Mutations in a nanobody against a bacterial single-stranded DNA-binding protein

The target was the single-stranded DNA-binding protein of an Acidimicrobiia bacterium. The site lay across several of its strands and adjoining loops, a surface of mixed aromatic, aliphatic and charged residues.

Target sequence: MDMNLVVLTGTLATAPELREFASGARLFRMLVTVRQDEPRKRVDVVPVTLWDPPASLLAEKLERGRRVMVIGAAQRRFWEAKEGRKNRVEIVADHVTPRPVDAEADESG

Starting nanobody: DVQLVESGGGLVQPGGSLRLSCAASESLSSILVVAWYRQGPGEQRELVAVIRFLGTTTYADSVKGRFTISRDNAKNMVYLLMSNLRPEDTAVYYCNRHPEGPWGQGTQVTVSS

Structure prediction before any mutation:
């Protein structure tokens, strides 16, 4: 049995985008900047998608720079774009946990 | 590649229970998200429940505490157990793994006295 599990933390590169479909389905898309200092400095911007996000997460009003933890699976997605056929590995999230805002969480934590 | 087939609908009295099934034609290990939606007469389709790869679930407020979504990877099945059914639960129920479709024919649930 193959395993496909990704856990990462990072900061939002932009405000997340919510796409709503006529079906009632909603897709929450994020770009997460992941930085590493060892063994070498490295910055990766990782696409993350969460299907039908919970209302509590939407209420957070996440913005660029907000720190998040993501648990999910890697999947290569293909699509047709204005520039032609594209593909990208993305993380299909099982869970996205925003870090408490320091100003509000300074105390409640 | 979207081969999800709904079944298990029927006529039930208020307060009754019903279990819907969503049969996948391929291994559930390759299906990261499955959601149930419903569409009542003259209404827009609405989310009912979501189950994700690691088992995280989300429920619509209108069904929370009454409906349970589950998955059985060995059988390639996702289930929606509906309890304490009400007339407003009457709808065609759909399972889906992508917001863009395609959508199946669904399974009719009718709750009436």
């Amino acid at each position: 049995m193959d395993m496909n599990l990704v856990v990462l933390t990072g900061t939002l590169a932009t405000a997340p985008e919510l796409r709503e479909f006529a079906s009632g389905a909603r897709l929450f898309r994020m770009l997460v900047t992941v930085r590493q200092d060892e063994p070498r400095k490295r910055v990766d911007v990782v696409p993350v998608t969460l299907w039908d996000p919970p209302a509590s997460l939407l209420a957070e009003k996440l913005e660029r720079g907000r720190r998040v933890m993501v648990i999910g699976a890697a999947q290569r997605r293909f699509w047709e774009a204005k520039e032609g056929r594209k593909n990208r590995v993305e993380i299909v999230a099982d869970h996205v946990t925003p870090r408490p805002v320091d100003a509000e969480a300074d105390e409640s934590g | 590649d979207v081969q999800l087939v709904e079944s298990g609908g029927g006529l039930v009295q208020p307060g009754g229970s019903l279990r819907l099934s969503c049969a996948a034609s391929e291994s559930l290990s390759s299906i990261l998200v499955v959601a149930w939606y419903r569409q009542g007469p003259g209404e827009q389709r609405e989310l009912v429940a979501v189950i994700r790869f690691l088992g995280t679930t989300t429920y619509a407020d209108s069904v929370k505490g009454r409906f349970t979504i589950s998955r059985d990877n060995a059988k390639n099945m996702v289930y929606l157990l509906m309890s304490n059914l009400r007339p407003e639960d009457t709808a065609v129920y759909y399972c889906n793994r992508h917001p863009e479709g395609p959508w199946g024919q669904g399974t009719q649930v009718t709750v009436s006295s």

Every structure and every effect on binding described here was predicted by computation, not measured. Residues are numbered sequentially along each chain, not by an antibody scheme. Each candidate was made from the running best, initially the starting nanobody, and compared with it.

Arg52Ile, in the binder's CDR2, was expected to hurt binding. The arginine had rested against target Leu50 and Asp94 and hydrogen-bonded to the backbone of target Trp51 and Asp52. With isoleucine, the nanobody could not be placed reliably, perhaps because a short nonpolar side chain has neither the reach nor the donors for those bonds.

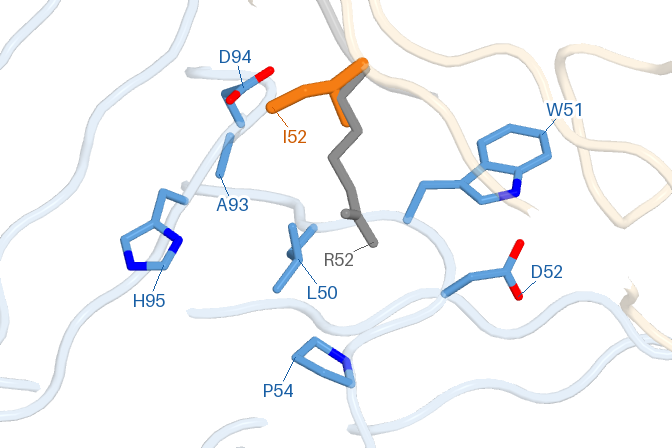
Arg52Ile laid onto the earlier pose near target Leu50, Trp51, Asp52 and Asp94, with the old side chain gray, the new one orange and target residues blue. In every panel, a dashed line is a polar contact in that particular model; the text counts only contacts that most of the models share.

Thr56Ile, also in CDR2, was expected to hurt. Threonine had hydrogen-bonded to target Asp94, and the candidate had no dependable binding geometry. A larger, greasy side chain may have been a poor neighbor for that carboxylate.

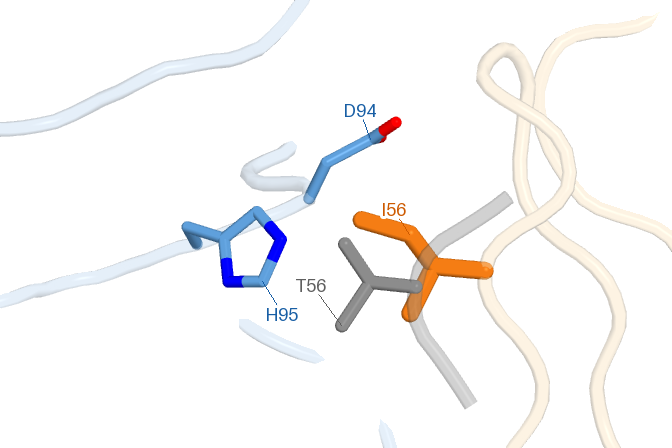
Thr56Ile beside target Asp94 and His95.

For Arg52Ser, the prediction was that it would hurt. No trustworthy complex emerged to show what became of arginine's contacts. Serine can donate a hydrogen bond, but it was probably too short to reach the backbone of target Trp51 and Asp52, and it brought no positive charge to this acidic area.

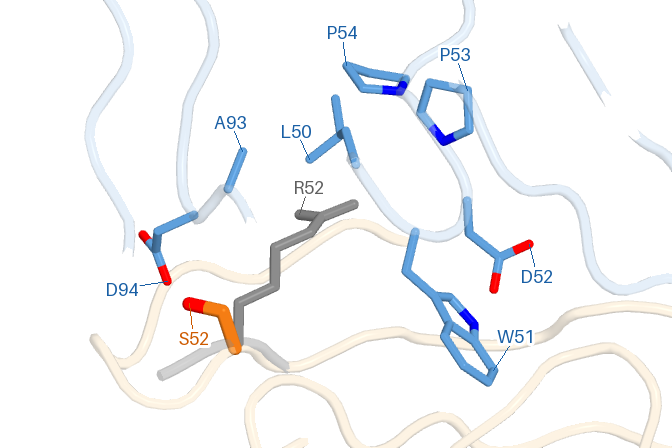
Arg52Ser laid onto the earlier pose, with target Leu50, Trp51, Asp52 and Asp94.

Val50Arg, in CDR2, was expected to help greatly and became the running best. Valine had simply lain against target Asp52, whereas arginine formed a salt bridge with it and also lay along target Trp51. Pairing the acid with a positive charge likely drove the gain. Elsewhere, binder His98 met target Phe21, while framework Tyr37 and Leu47 lost contact with target Ala25 and Asp52, respectively.

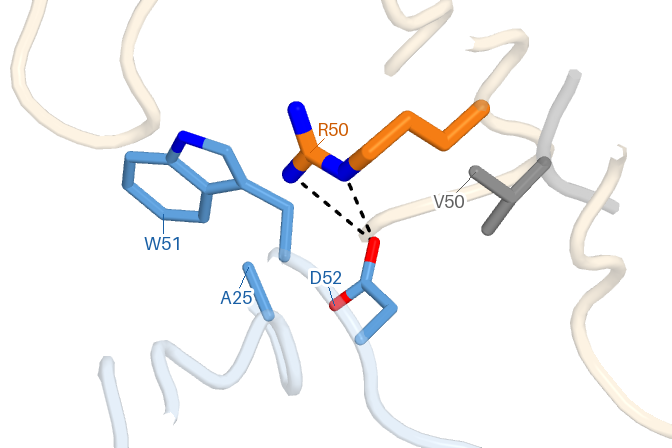
Val50Arg with target Ala25, Trp51 and Asp52.

Leu32Arg, in CDR1, was expected to hurt and was not kept. Leucine had sat against target Ala73, Gln75 and Val92, but arginine only grazed target Asn4, Ala73 and Gln75. A charged group apparently suited this largely nonpolar patch less well, even though binder Phe53 gained a contact with target Asn4.

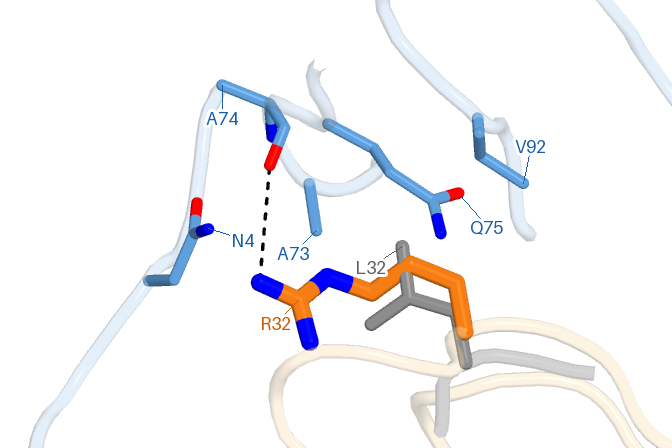
Leu32Arg near target Asn4, Ala73, Gln75 and Val92.

Arg52Tyr + Arg97Tyr was expected to hurt badly, and its position on the target was uncertain. Binder Arg52 had bonded to the target backbone, while Arg97 in CDR3 had made no lasting contact. That made position 52 the likelier cause, though an effect of Arg97Tyr on loop shape could not be excluded.

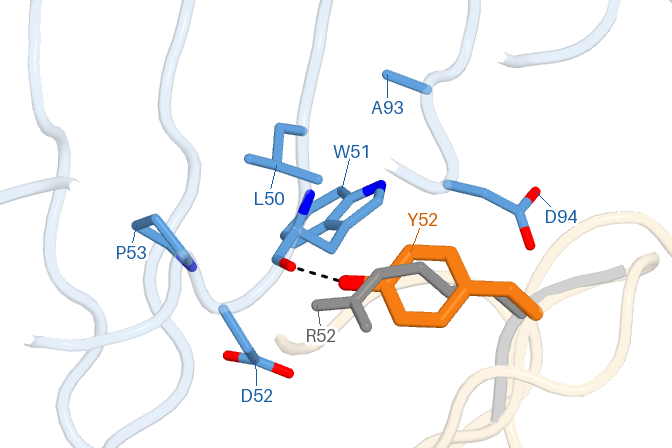
Arg52Tyr among target Leu50, Trp51, Asp52 and Asp94.

Together, Arg52Gly + Glu100Ala were expected to hurt severely. The pair removed both the arginine's bonds to the target backbone and the CDR3 glutamate, which had formed a salt bridge with target Arg19 and touched target Phe21. No credible complex remained, and the two losses could not be weighed separately.

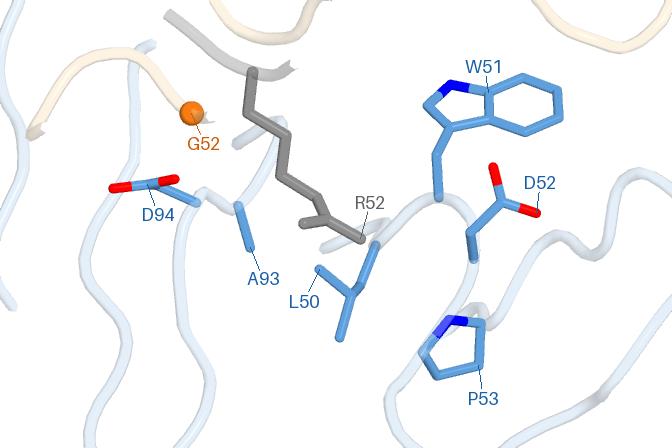
Arg52Gly with target Leu50, Trp51, Asp52 and Asp94.

Arg52Lys was expected to help, and it joined Val50Arg in the running best. Lysine kept the hydrogen bond to the backbone of target Trp51 and the contact with target Asp94, gave up target Leu50 and Asp52, and leaned against Trp51. Nearby, the backbones of binder Gly55 and Thr56 gained hydrogen bonds to target Asp94, and binder Leu54 reached target Leu5. The slimmer cation may have let this version of CDR2 settle closer.

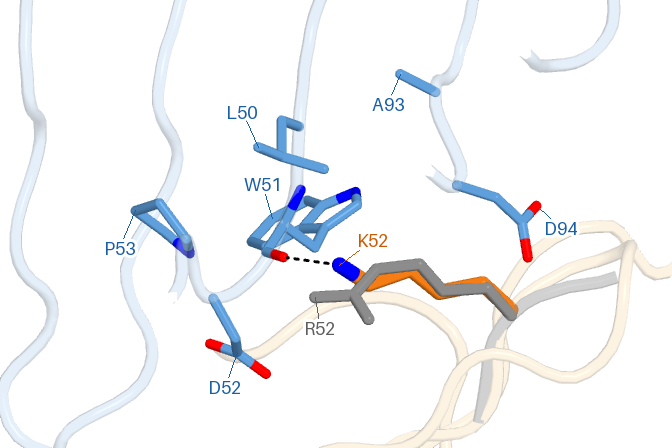
Arg52Lys beside target Leu50, Trp51, Asp52 and Asp94.

Ser29Val + Phe53Gln was expected to make little difference, so the running best stood. In CDR1, serine had brushed target Met1, and valine only skimmed target Met1, Asp2 and Asn4. In CDR2, phenylalanine had contacted target Asn4 and Ala73, with a bond from its backbone to target Asp94, whereas glutamine bonded to the backbone of Asn4. Binder Gly55 also lost its bond to Asp94. The gains and losses may have cancelled.

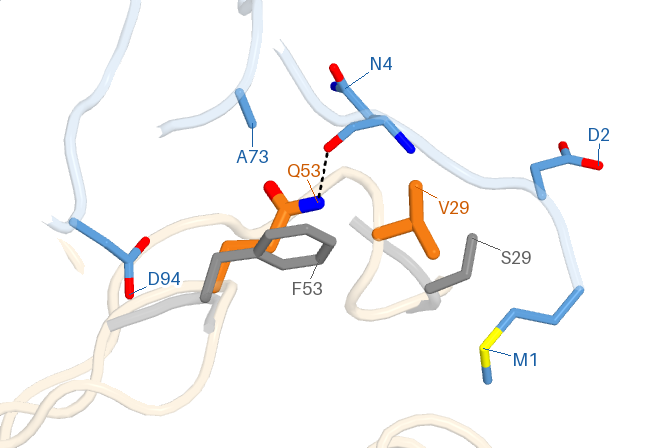
Ser29Val + Phe53Gln with target Met1, Asp2, Asn4, Ala73 and Asp94.

Arg50Lys was expected to hurt a great deal. Arginine had lain along target Trp51 while pairing with target Asp52, and lysine gave no reliable placement. Positive charge alone therefore seemed insufficient here. Arginine's longer reach and flat guanidinium group may have been needed to engage both the ring and the acid.

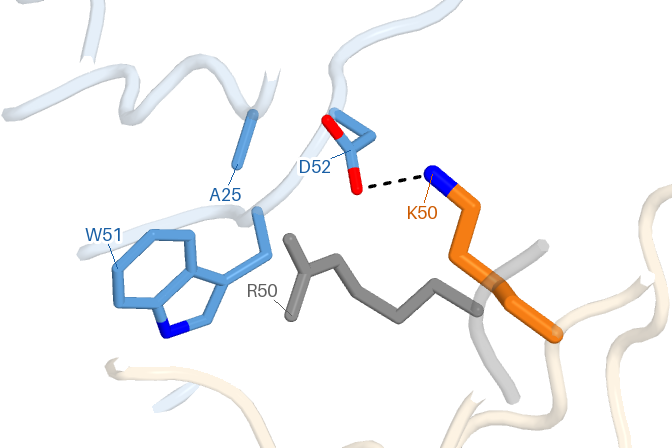
Arg50Lys near target Ala25, Trp51 and Asp52.

Val33Pro + Phe53Pro was expected to help, and both mutations were carried forward. In CDR1, Pro33 kept valine's contact with target Trp51 and added target Val92. In CDR2, Pro53 sat against target Ala73 and Val92, dropping phenylalanine's contact with target Asn4 and its backbone bond to target Asp94. Binder Leu54 gained target Ile71 and Gly72, while binder Leu32 traded its packing for a backbone hydrogen bond to target Gln75. The compact rings may have fitted this shallow nonpolar surface and stiffened the loops, but neither proline was tested alone.

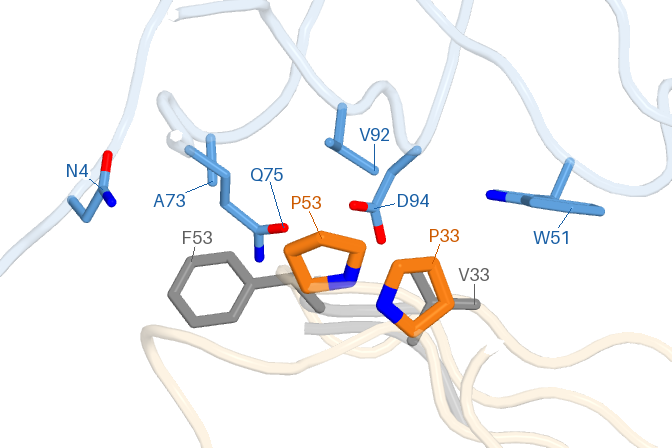
Val33Pro + Phe53Pro with target Asn4, Trp51, Ala73, Gln75, Val92 and Asp94.

With Leu32Ile + Thr56Ala, predicted binding stayed about level, and the pair was not kept. Isoleucine preserved the backbone bond to target Gln75. Alanine lost threonine's side-chain hydrogen bonds to target Asp94 and His95 but retained its backbone bond and packing with Asp94, and binder Lys52 regained packing against target Trp51. The hydroxyl thus appeared dispensable here when the replacement was small.

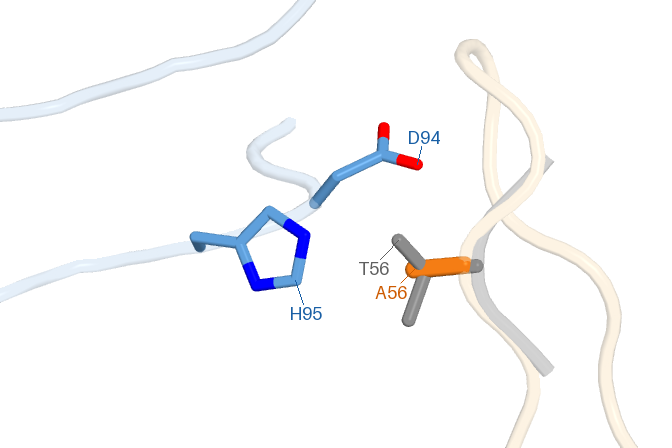
Thr56Ala beside target Asp94 and His95.

Ser30Gly, in CDR1, was expected neither to help nor to hurt, and serine stayed. Both residues made only glancing contact with target Gln75, which suggested a position at the margin of the interface.

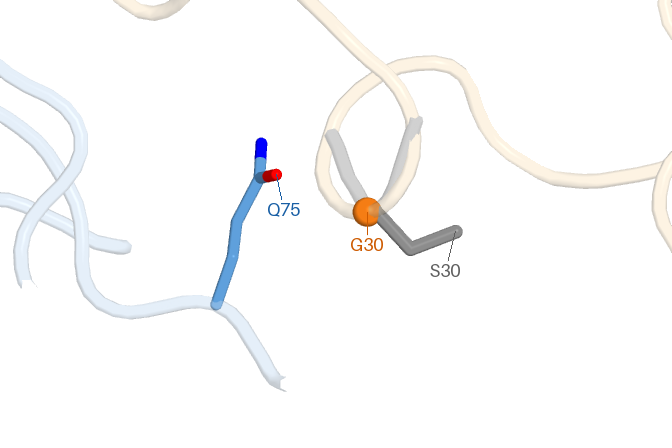
Ser30Gly near target Gln75.

His98Phe, in CDR3, was expected to hurt sharply. Histidine had nestled against target Phe21 and Trp51, whereas phenylalanine held no consistent contact. An aromatic ring was evidently not enough, and histidine's smaller size or polar nitrogens may have been what let it fit.

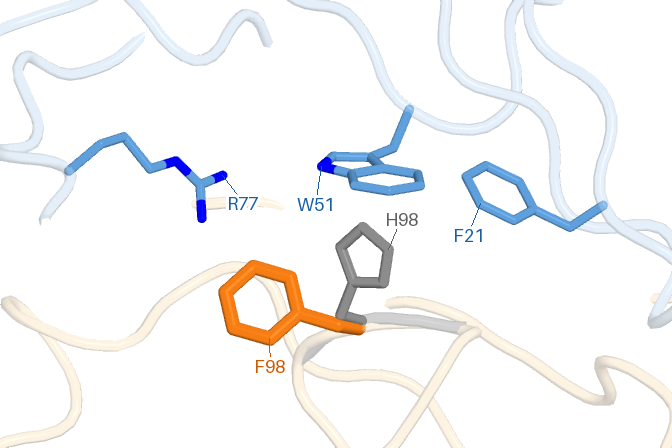
His98Phe with target Phe21, Trp51 and Arg77.

Ile31Leu + Leu54Phe was expected to hurt. Position 31 in CDR1 only brushed target Gln75 with either residue. In CDR2, phenylalanine kept leucine's contacts with target Leu5, Gly72 and Asp94 but exchanged target Ile71 for Ala73. Binder Leu32 now rested against target Gln75 without hydrogen-bonding to it. The larger ring may have shifted the loops, although the two mutations were not separated.

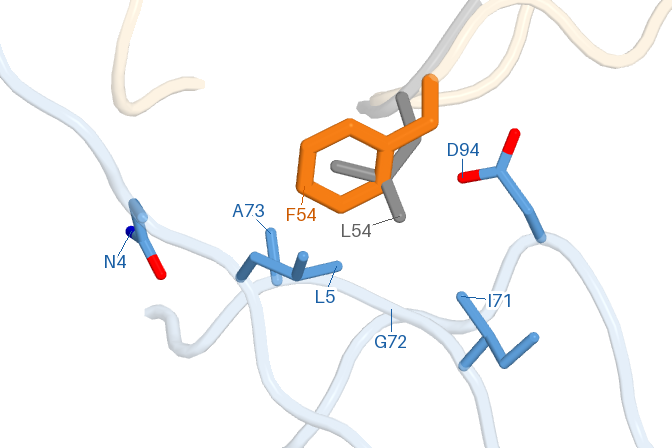
Leu54Phe among target Leu5, Ile71, Gly72, Ala73 and Asp94.

Lys52Arg was expected to leave binding much as it was, so lysine remained. Arginine kept lysine's contacts and added target Leu50 and bonds to the backbone of target Asp52 and Asp94. Binder Leu47 met target Gly24, and binder Thr56 went from hydrogen-bonding to target His95 to simply touching it. The contacts did not explain the tie, and lysine's earlier advantage may have depended on the loops as they were before the prolines.

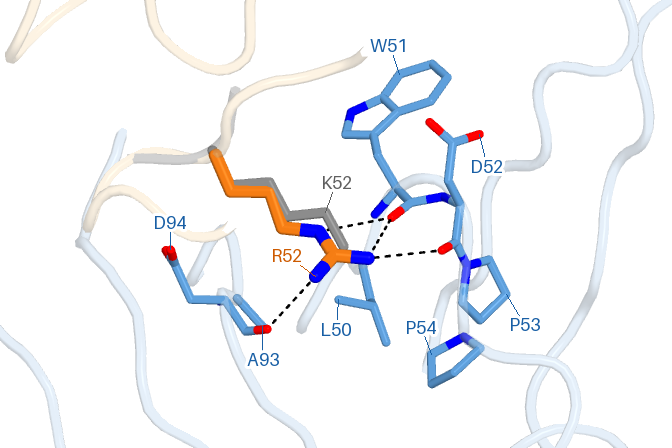
Lys52Arg with target Leu50, Trp51, Asp52 and Asp94.

For Arg50Val + His98Asp, the expectation was that it would hurt greatly. Valine lost the salt bridge to target Asp52 and the contact with target Trp51, merely grazing target Ser23. Aspartate lost target Phe21 and scarcely reached Trp51. Binder Gln44 also parted from target Ala22, and binder Leu47 and Pro99 from target Ala25. Both mutations probably contributed, since each position had been sensitive on its own.

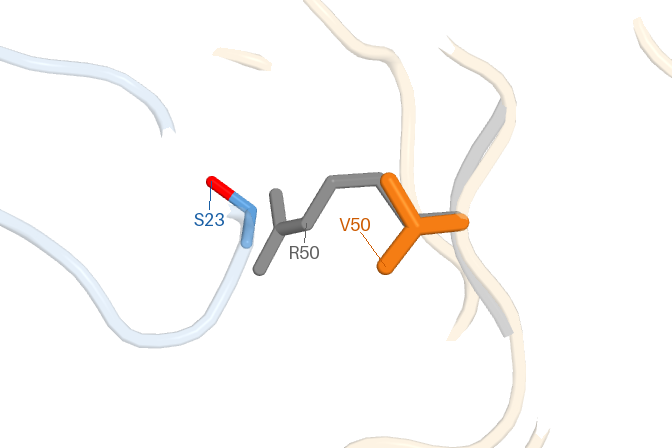
Arg50Val near target Ser23, with the old binder laid onto the new pose.

Leu32Gly + Glu100Ser was expected to hurt heavily, and the candidate could not be positioned with any certainty. Serine could not replace glutamate's salt bridge to target Arg19, and glycine may have loosened the CDR1 backbone that bonded to target Gln75. The share due to each was unresolved.

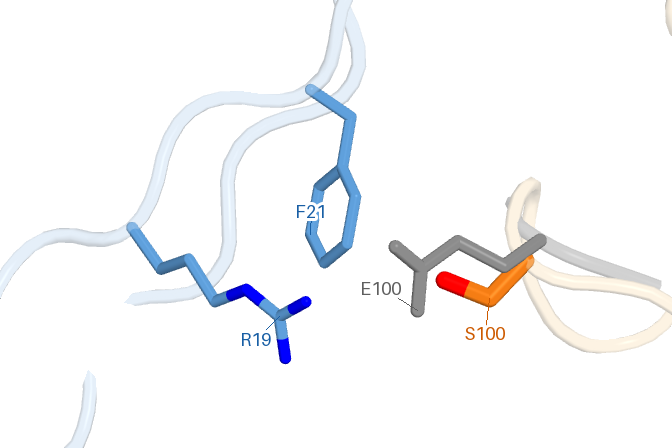
Glu100Ser laid onto the earlier pose, beside target Arg19 and Phe21.

Pro33Ala + His98Tyr was expected to hurt by a wide margin. Proline had contacted target Trp51 and Val92, and histidine target Phe21 and Trp51, but their replacements gave no convincing complex. Tyrosine may have been too large, as phenylalanine perhaps was, though losing proline's rigidity could also have mattered.

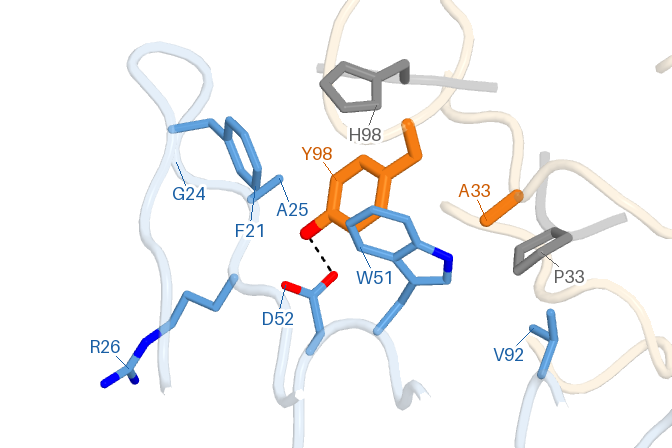
Pro33Ala + His98Tyr with target Phe21, Trp51 and Val92.

The best design overall was Val33Pro + Val50Arg + Arg52Lys + Phe53Pro. It was predicted to bind far better than the starting nanobody, and its interface was modelled with confidence.

Final sequence: DVQLVESGGGLVQPGGSLRLSCAASESLSSILPVAWYRQGPGEQRELVARIKPLGTTTYADSVKGRFTISRDNAKNMVYLLMSNLRPEDTAVYYCNRHPEGPWGQGTQVTVSS

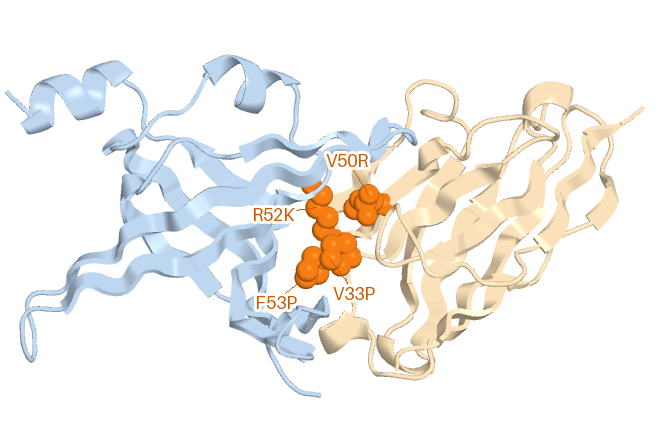
The whole final complex, with the target pale blue, the binder pale orange and the side chains that differ from the start as orange spheres.

The predictions favored a binder that surrounded target Trp51 and answered the two acids, target Asp52 and Asp94. Binder position 50 did best with arginine, which engaged both Trp51 and Asp52. Binder position 52 called for a long cation able to bond to the target backbone, with lysine and arginine about equal in the final setting. The backbone of binder residues 54 to 56 held target Asp94, while binder Leu54 covered target Leu5, Ile71 and Gly72. Prolines at binder positions 33 and 53 were favored as a pair over target Val92.

In CDR3, His98 and Pro99 lay against target Phe21 and Trp51, and Glu100 paired with target Arg19, although Pro99 was never varied and Glu100 was only changed alongside other residues. Framework contacts, including a salt bridge from binder Asp1 to target Arg85, also went untested.

The predictions argued against valine or lysine at binder position 50, uncharged residues at 52, arginine at 32, isoleucine at 56 and phenylalanine at 98. Paired mutations gave weaker warnings against tyrosine or aspartate at 98, phenylalanine at 54 and removing the acid at 100. The changes tried at peripheral positions 29 and 30 offered no evident gain.